# A nanobody interface with TusB

The starting design is a nanobody of 121 residues, modelled against the sulfurtransferase complex subunit TusB from Alishewanella. Numbering is sequential along each chain.

Target sequence: MKLITLTQPRFELQMLSACCAPEDRILLRQDAVYLCLQADLSLPVPVLALASDVNWRQITPLAQVELIDDARWVALSAQAKQNLLWN

Starting design: EVQLVESGGGLVQAGGSLRLSCAASGRTSSLKRMGWFRQAPGKERTFVARIILVVDLPYYADSVKGRFTISRDNAKNTVYLQMNSLKPEDTAIYYCAASTTYSYTGNYDYWGQGTQVTVSS

Predicted structure:
């Protein structure tokens, strides 16, 4: 499993999707959490958002967005075979 | 208070393009989202596009995705809607709207007077 982290809300959908295997997860951090304000990112893997970054920005995300706390973030990072920062 | 003034509407043939502008004035520092809605005769007002101002993040209704582009300039008080490949179904009054919150479902607090767009076949 790769944990692919976005820190900005801009990404090239085709390139990001091509790097995803079915077991991979995308984590939204920092300004990427603004993506929680839109439906249908068209990504082939589950998308998670760091709750602390969402809350600090006073974002009310879509109800279906899976928020994770710092403890879950640490656990996922430790489980991942690769931790990739997608800039 | 915030005031929104739309401009750039008009008559255009199908397949043509128009660019709408929305100028915001007043207490604009509290604005978080700006966007466009439209209302065809006898129909409900419907969402077209919005932009999250702090990160310039656009979002579009499915019916306009790929044809319309929302943007803002460096002045940050003006939002644009570039409308390409226009269809008769795009005929409507286009309203600018602005909000002070980050919410997908939250209402917009401020509304402009609207600008007419008419697409002829």
């Amino acid at each position: 499993m790769k944990l692919i982290t976005l820190t900005q809300p801009r990404f090239e959908l085709q390139m990001l999707s091509a790097c995803c295997a079915p077991e991979d997860r995308i984590l939204l951090r920092q300004d990427a959490v603004y993506l929680c304000l839109q439906a249908d990112l068209s990504l082939p893997v589950p998308v998670l958002a760091l709750a602390s970054d969402v809350n600090w920005r006073q974002i009310t995300p879509l109800a279906q967005v899976e928020l994770i706390d710092d403890a879950r973030w640490v656990a996922l990072s430790a489980q991942a075979k690769q931790n990739l920062l997608w800039n | 208070e915030v005031q929104l003034v739309e401009s750039g509407g008009g008559l255009v043939q199908a397949g043509g393009s128009l660019r709408l502008s929305c100028a915001a004035s007043g207490r604009t520092s509290s604005l978080k989202r700006m966007g466009w809605f439209r209302q065809a005769p006898g129909k409900e007002r419907t969402f077209v596009a919005r932009i999250i101002l702090v990160v310039d993040l656009p979002y579009y209704a499915d019916s306009v995705k790929g044809r319309f582009t929302i943007s803002r300039d460096n002045a940050k008080n003006t939002v644009y809607l570039q409308m390409n490949s226009l269809k008769p179904e795009d005929t409507a009054i286009y309203y600018c709207a602005a909000s002070t919150t980050y919410s997908y479902t939250g209402n917009y607090d401020y509304w402009g007077q609207g600008t007419q767009v008419t697409v002829s076949s």

The nanobody sits on TusB through two loops. In CDR2, Ile52, Val54, Val55 and Leu57 gather around the target's Tyr34, while Arg50 hydrogen-bonds to the backbone of target Leu37 and Tyr59 rests on target Gln38. In CDR3, Tyr102 and Tyr104 cover the surface from that same Leu37 to the loop bearing the target's Ile59, Thr60 and Leu62.

All structures and effects on binding described here are computed rather than measured. Each trial mutates the baseline, the best design so far, and is compared with it.

## CDR2 and the surface from Pro9 to Gln38

Trial 1 makes Leu57Phe + Tyr104Phe. The binder's Leu57 packs against target Pro9, Tyr34 and Leu35, and its Tyr104 against target Leu37, Gln38 and Leu62. The variant's predicted affinity is far lower than the baseline's. No reliable binding arrangement emerges, and this trial alone cannot separate the added bulk at one position from the lost hydroxyl at the other.

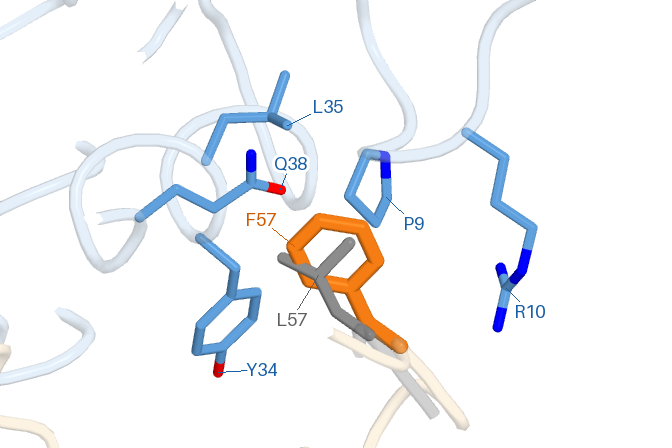
Leu57Phe near target Pro9, Arg10, Tyr34, Leu35 and Gln38, with the old side chain gray, the new one orange and the target's residues blue. Only one of the repeated predictions is pictured each time, with dashes for its possible hydrogen bonds; only those that persist from model to model count as bonds in the text.

Trial 2, Tyr59Gly, removes the ring that lies on the target's Gln38. On this prediction, the mutation would make binding weaker. Glycine only grazes Gln38, although the binder's Pro58 gains a backbone hydrogen bond to that residue and its Lys65 forms a salt bridge with target Asp40. These gains apparently fail to offset the lost packing and, perhaps, a more flexible backbone.

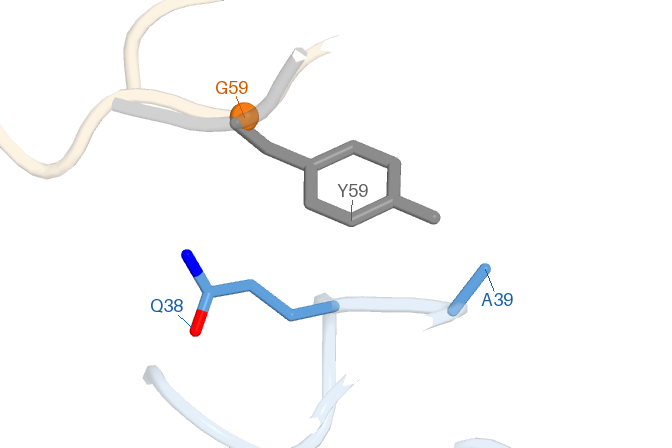
Tyr59Gly beside target Gln38 and Ala39.

Trial 3 makes Leu57Phe alone, again changing the side chain that meets target Pro9, Tyr34 and Leu35. The mutation is likely to be highly detrimental to binding, and the complex cannot be modelled with confidence. It is thus enough to account for the first trial's result. Both residues are hydrophobic, so the probable difficulty is shape: a broad, rigid ring may not fit where leucine does.

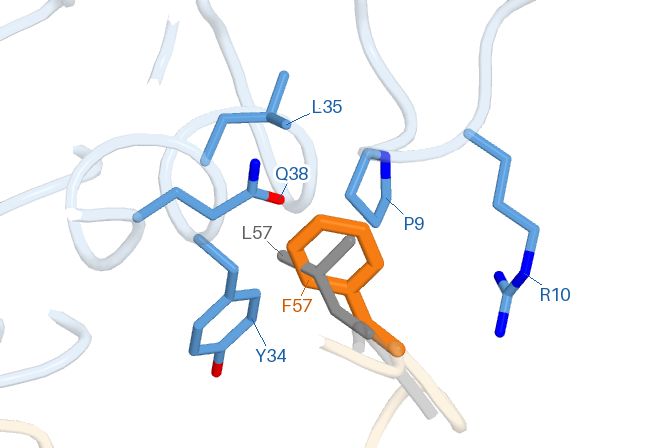
Leu57Phe among target Pro9, Arg10, Tyr34, Leu35 and Gln38.

Trial 4, Pro58Gln, replaces a binder residue that only brushes the target's Gln38. The variant shows greatly reduced predicted binding and has no well-defined placement. So small a contact does not explain the loss. Proline restricts the backbone, however, and may hold its neighbours Leu57 and Tyr59 in position.

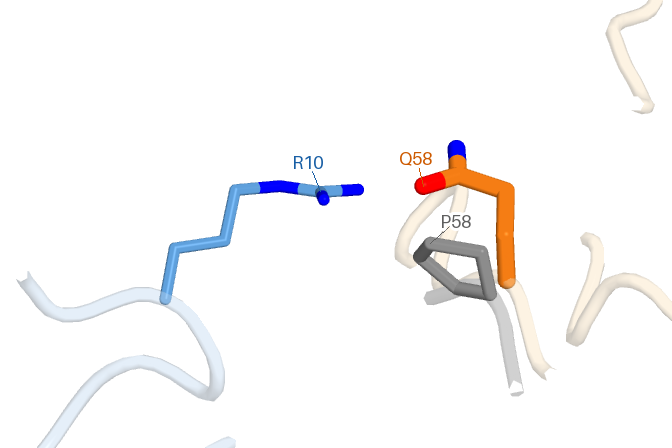
Pro58Gln with target Arg10.

Trial 5 combines Asp56Asn + Pro58Val. The binder's Asp56 makes a backbone hydrogen bond with target Arg10, and Pro58 lies at the edge of target Gln38. Once the pair is introduced, the modelled interaction weakens sharply, leaving the docking uncertain. Losing the proline may again be responsible, but removing a negative charge near Arg10 could also contribute.

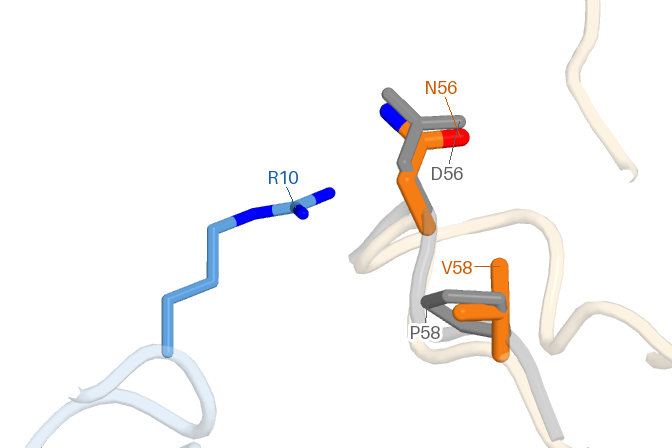
Asp56Asn + Pro58Val near target Arg10, with the variant laid onto the earlier design's pose.

Trial 6, Tyr59Asp, puts a short acid in place of the ring on the target's Gln38. The prediction classes it as strongly affinity-lowering, with no dependable bound structure. Aspartate offers little packing surface and would bring a negative charge close to target Asp40, a plausible additional penalty. The starting design remains the baseline.

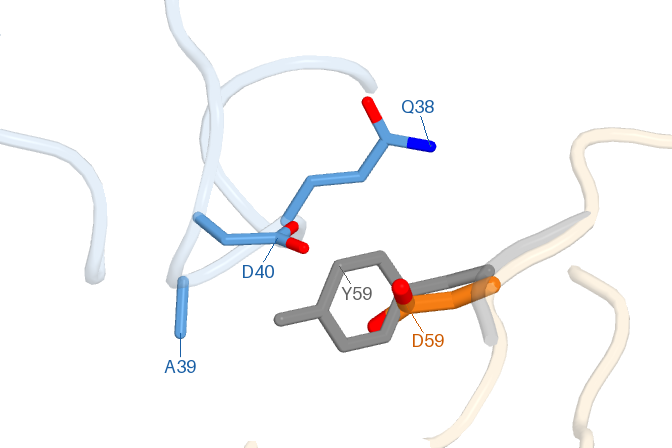
Tyr59Asp beside target Gln38, Ala39 and Asp40.

## CDR3 and the CDR2 contacts around Gln38

Trial 7 makes Tyr102Ser + Ser103Asp. The binder's Tyr102 packs on target Tyr34, Leu37 and Ile59 and shares a backbone-to-backbone hydrogen bond with target Thr60, while Ser103 lightly contacts Leu37 and Thr60. Predicted affinity is higher, and the variant becomes the baseline. Ser102 keeps the backbone bond but loses the packing, and Asp103 remains peripheral. In CDR2, Arg50 and the Pro58 backbone gain hydrogen bonds to target Gln38, and Tyr59 reaches target Asp40. Removing the large ring may let the nanobody settle differently, although neither mutation can be credited alone.

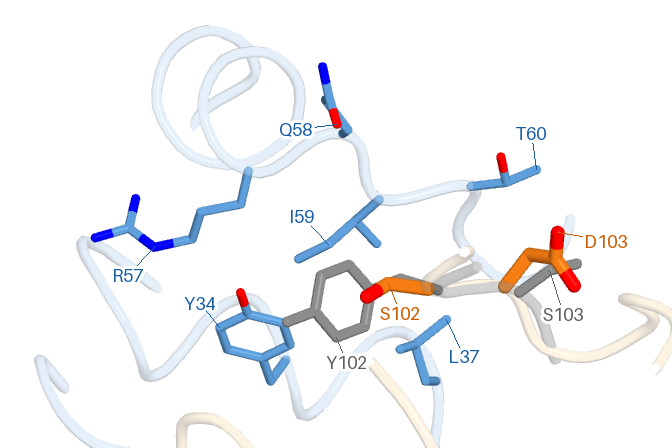
Tyr102Ser + Ser103Asp near target Tyr34, Leu37, Arg57, Gln58, Ile59 and Thr60.

Trial 8, Tyr59Phe, removes just the hydroxyl from a ring that now packs on the target's Ala39 and Asp40. On this prediction, binding would be much weaker. The ring shifts to target Leu37 and Gln38, the binder's Arg50 loses its hydrogen bonds to both, and its Leu57 loses contact with Gln38. Phenylalanine seems to settle in a way that disturbs the neighbouring polar contacts.

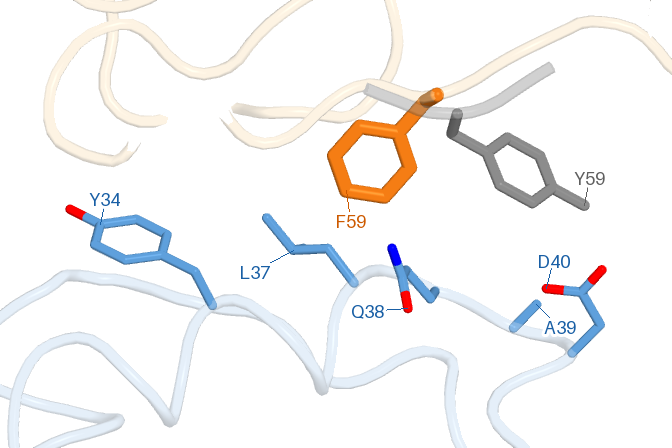
Tyr59Phe with target Tyr34, Leu37, Gln38, Ala39 and Asp40.

Trial 9 pairs Val55Ile + Tyr59His. The binder's Val55 packs against target Pro9, Asp31 and Tyr34 and makes a backbone hydrogen bond with target Arg10, while Tyr59 covers target Ala39 and Asp40. The combination is likely to harm binding severely, and no convincing complex results. Isoleucine may crowd the valine's site, or histidine may reach less well than tyrosine; the two effects are not separated.

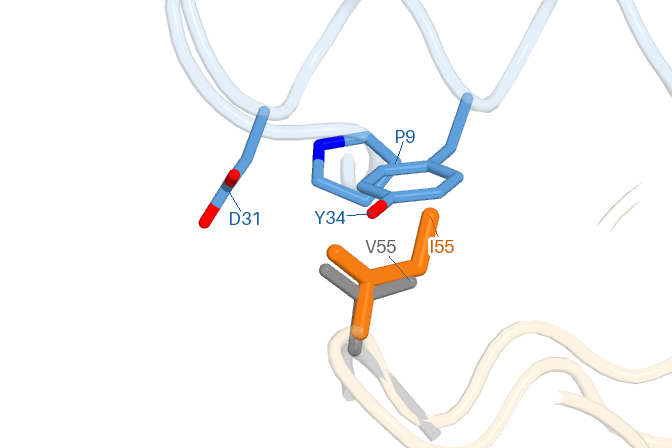
Val55Ile near target Pro9, Asp31 and Tyr34, with the variant laid onto the earlier design's pose.

Trial 10, Tyr59Ala, trims the side chain on the target's Ala39 and Asp40 to a methyl group. The variant shows reduced predicted binding, and alanine retains only a faint contact with target Gln38. Like glycine, it probably leaves this surface uncovered. It costs less than phenylalanine, however, so the missing hydroxyl alone cannot explain the results at this position.

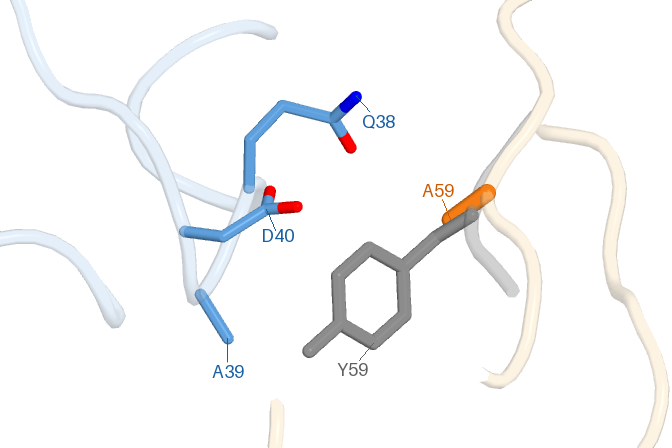
Tyr59Ala beside target Gln38, Ala39 and Asp40.

Trial 11 makes Tyr59Arg + Ser102Thr, changing both the ring on target Ala39 and Asp40 and the serine whose backbone pairs with target Thr60. With these mutations, the modelled interaction weakens. The new arginine merely skims target Leu37, Gln38 and Ala39 and forms no salt bridge with Asp40. Thr102 bonds to the backbone of target Gln58 and gives up the Thr60 pairing. Either lost contact could underlie the decline.

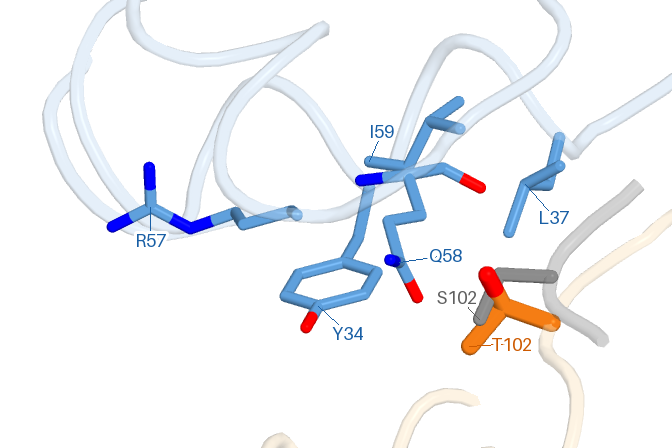
Ser102Thr near target Tyr34, Leu37, Arg57, Gln58 and Ile59.

## The Thr60 loop and the Asp40 edge

Trial 12, Asp103Met, replaces a binder residue that has only marginal contact with target Leu37 and Thr60. The prediction marks it as affinity-lowering. Methionine does pack on Thr60, so the contacts do not explain the decline. This peripheral position may suit a small polar group better than a long hydrophobic one.

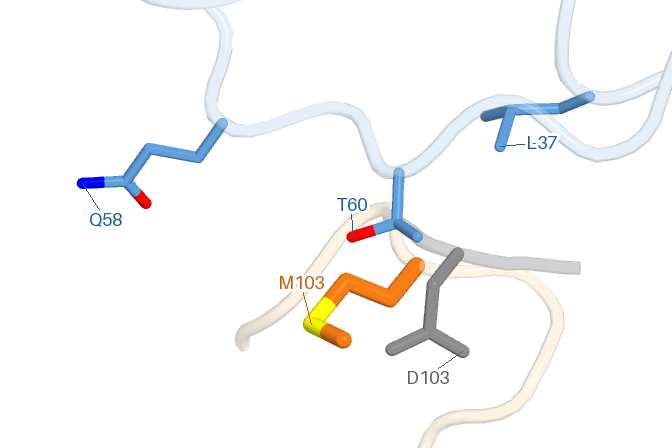
Asp103Met with target Leu37, Gln58 and Thr60.

Trial 13, Ser102Asn, alters a binder residue held by its backbone hydrogen bond to target Thr60. The variant's predicted affinity is higher, and it becomes the baseline. Asn102 preserves that bond, adds another to the backbone of target Arg57 and packs on target Ile59. Its amide appears long enough to reach a backbone partner that serine misses, without restoring tyrosine's bulk.

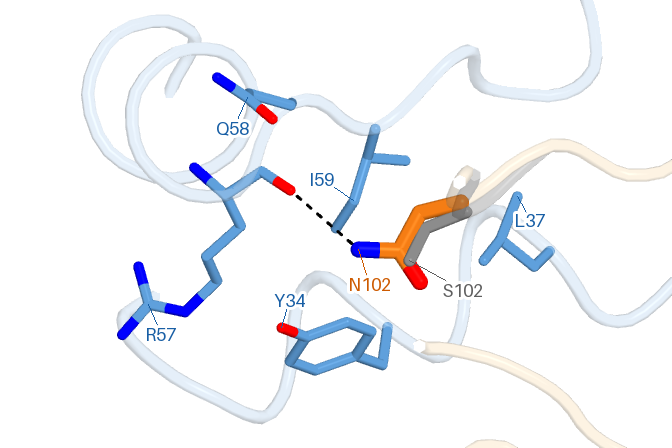
Ser102Asn near target Tyr34, Leu37, Arg57, Gln58 and Ile59.

Trial 14 combines Tyr59Ile + Asp103Tyr. In this baseline, the binder's Tyr59 spans target Gln38, Ala39 and Asp40, and Asp103 still only grazes target Leu37 and Thr60. The pair would make binding far weaker, according to the prediction, and the nanobody's position becomes uncertain. A branched isoleucine may be a poor substitute for the flat ring, but the added bulk at 103 could equally be responsible.

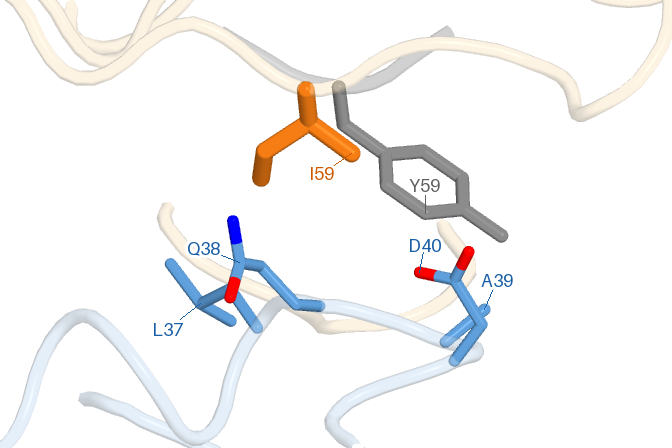
Tyr59Ile beside target Leu37, Gln38, Ala39 and Asp40.

Trial 15 makes Tyr59Phe in the Asn102 background, where the tyrosine lies across target Gln38, Ala39 and Asp40. The mutation is likely to be very detrimental to binding. Phenylalanine keeps Gln38 and Asp40 but loses Ala39. Elsewhere, the binder's Asp56 makes a backbone hydrogen bond with target Arg10, Asp103 packs on target Thr60, and Tyr104 pairs with the Thr60 backbone. These contacts do not account for so large a loss, but the preference for tyrosine now holds in two backgrounds.

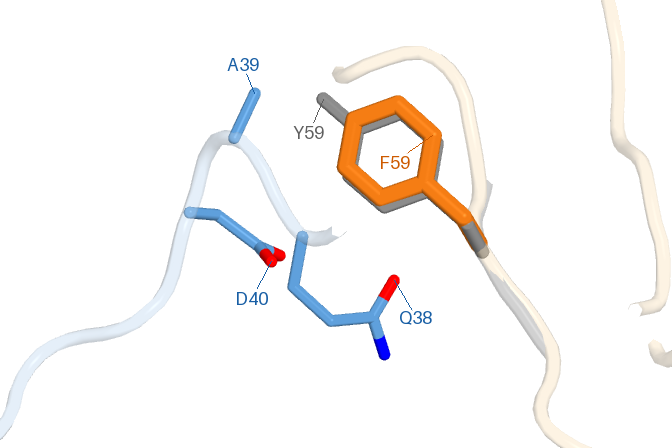
Tyr59Phe with target Gln38, Ala39 and Asp40.

Trial 16 makes Asp103Tyr alone, at the binder position bordering target Leu37 and Thr60. The variant shows greatly reduced predicted binding, even though the new ring packs on Thr60 and the binder's Tyr104 gains contact with Leu37. As with methionine, extra packing does not help, which suggests that bulk or the loss of charge is unfavourable here. This mutation could by itself account for the result of trial 14.

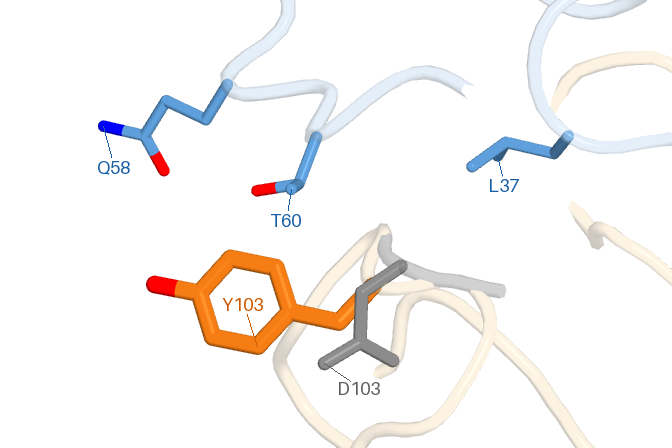
Asp103Tyr with target Leu37, Gln58 and Thr60.

## Contacts around Tyr34, Leu37 and Leu62

Trial 17 makes Val54Leu + Tyr104Phe. The binder's Val54 packs on target Tyr34, and its Tyr104 now lies on target Ala39 and Leu62. Once the pair is introduced, the modelled interaction persists at about the same strength, and the baseline is kept. Both new residues retain their partners, while the binder's Asp56 gains a backbone hydrogen bond with target Arg10 and Asp103 packs on target Thr60. Hydrophobic contact appears sufficient at both positions, unless opposing effects cancel.

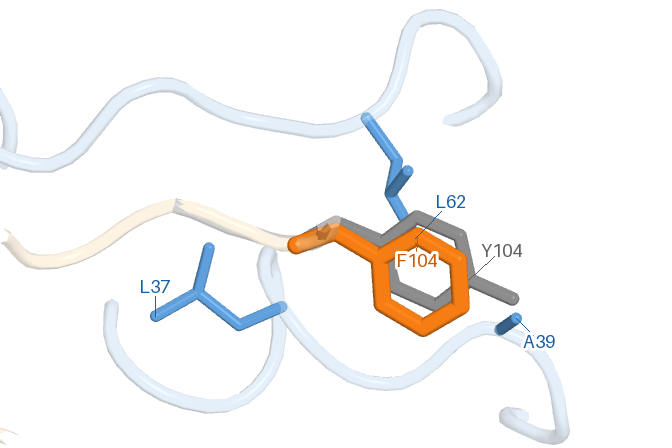
Tyr104Phe near target Leu37, Ala39 and Leu62.

Trial 18 makes Arg50Pro + Tyr59Pro. The binder's Arg50 hydrogen-bonds to target Gln38 and the backbone of target Leu37, and Tyr59 covers the target from Gln38 to Asp40. The variant is predicted to be strongly affinity-lowering and yields no trustworthy complex. Proline can supply neither arginine's hydrogen bonds nor tyrosine's surface, and either substitution could distort the strands flanking CDR2.

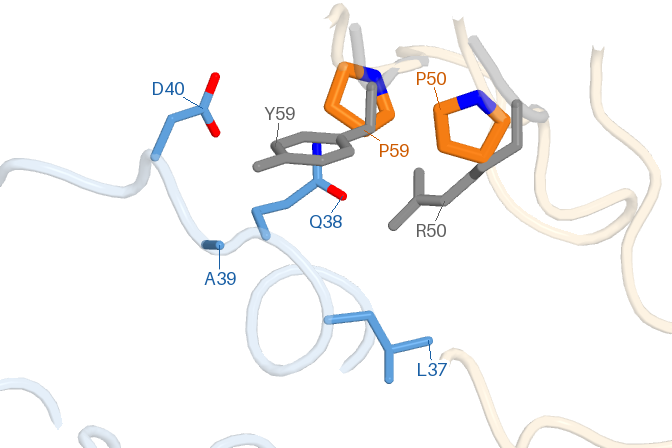
Arg50Pro + Tyr59Pro near target Leu37, Gln38, Ala39 and Asp40, with the variant laid onto the earlier design's pose.

## What TusB wants from a binder

The best design is that of trial 13, which differs from the start by Tyr102Asn + Ser103Asp. It is predicted to bind far better than the starting design, and its interface is modelled with confidence.

Final design: EVQLVESGGGLVQAGGSLRLSCAASGRTSSLKRMGWFRQAPGKERTFVARIILVVDLPYYADSVKGRFTISRDNAKNTVYLQMNSLKPEDTAIYYCAASTTNDYTGNYDYWGQGTQVTVSS

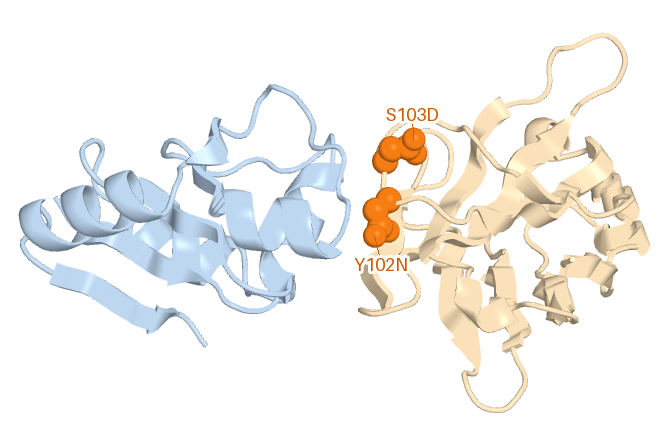
The final complex, with the target pale blue, the binder pale orange and the side chains that differ from the start as orange spheres.

The predictions favour aliphatic side chains around the target's Tyr34, supplied by the binder's Ile52, Val54, Val55 and Leu57. Along the target's Leu37 to Asp40, they favour a mixed surface: Arg50 and the Pro58 backbone provide hydrogen bonds, Tyr59 provides packing, and framework Lys65 forms a salt bridge with Asp40. No variant replacing Pro58 or Tyr59 matches its baseline.

In CDR3, the preferred residue at 102 is asparagine, which bonds to the backbone of target Arg57 while keeping the backbone pairing with target Thr60. Position 103 appears to need a small polar residue, with aspartate favoured. An aromatic ring at 104 covers target Ala39 and Leu62, and phenylalanine there is tolerated together with leucine at 54.

The changes to avoid, on these predictions, are phenylalanine at binder position 57, loss of the proline at 58, any of the tested replacements for tyrosine at 59, and large side chains at 103, even when they add contact with the target.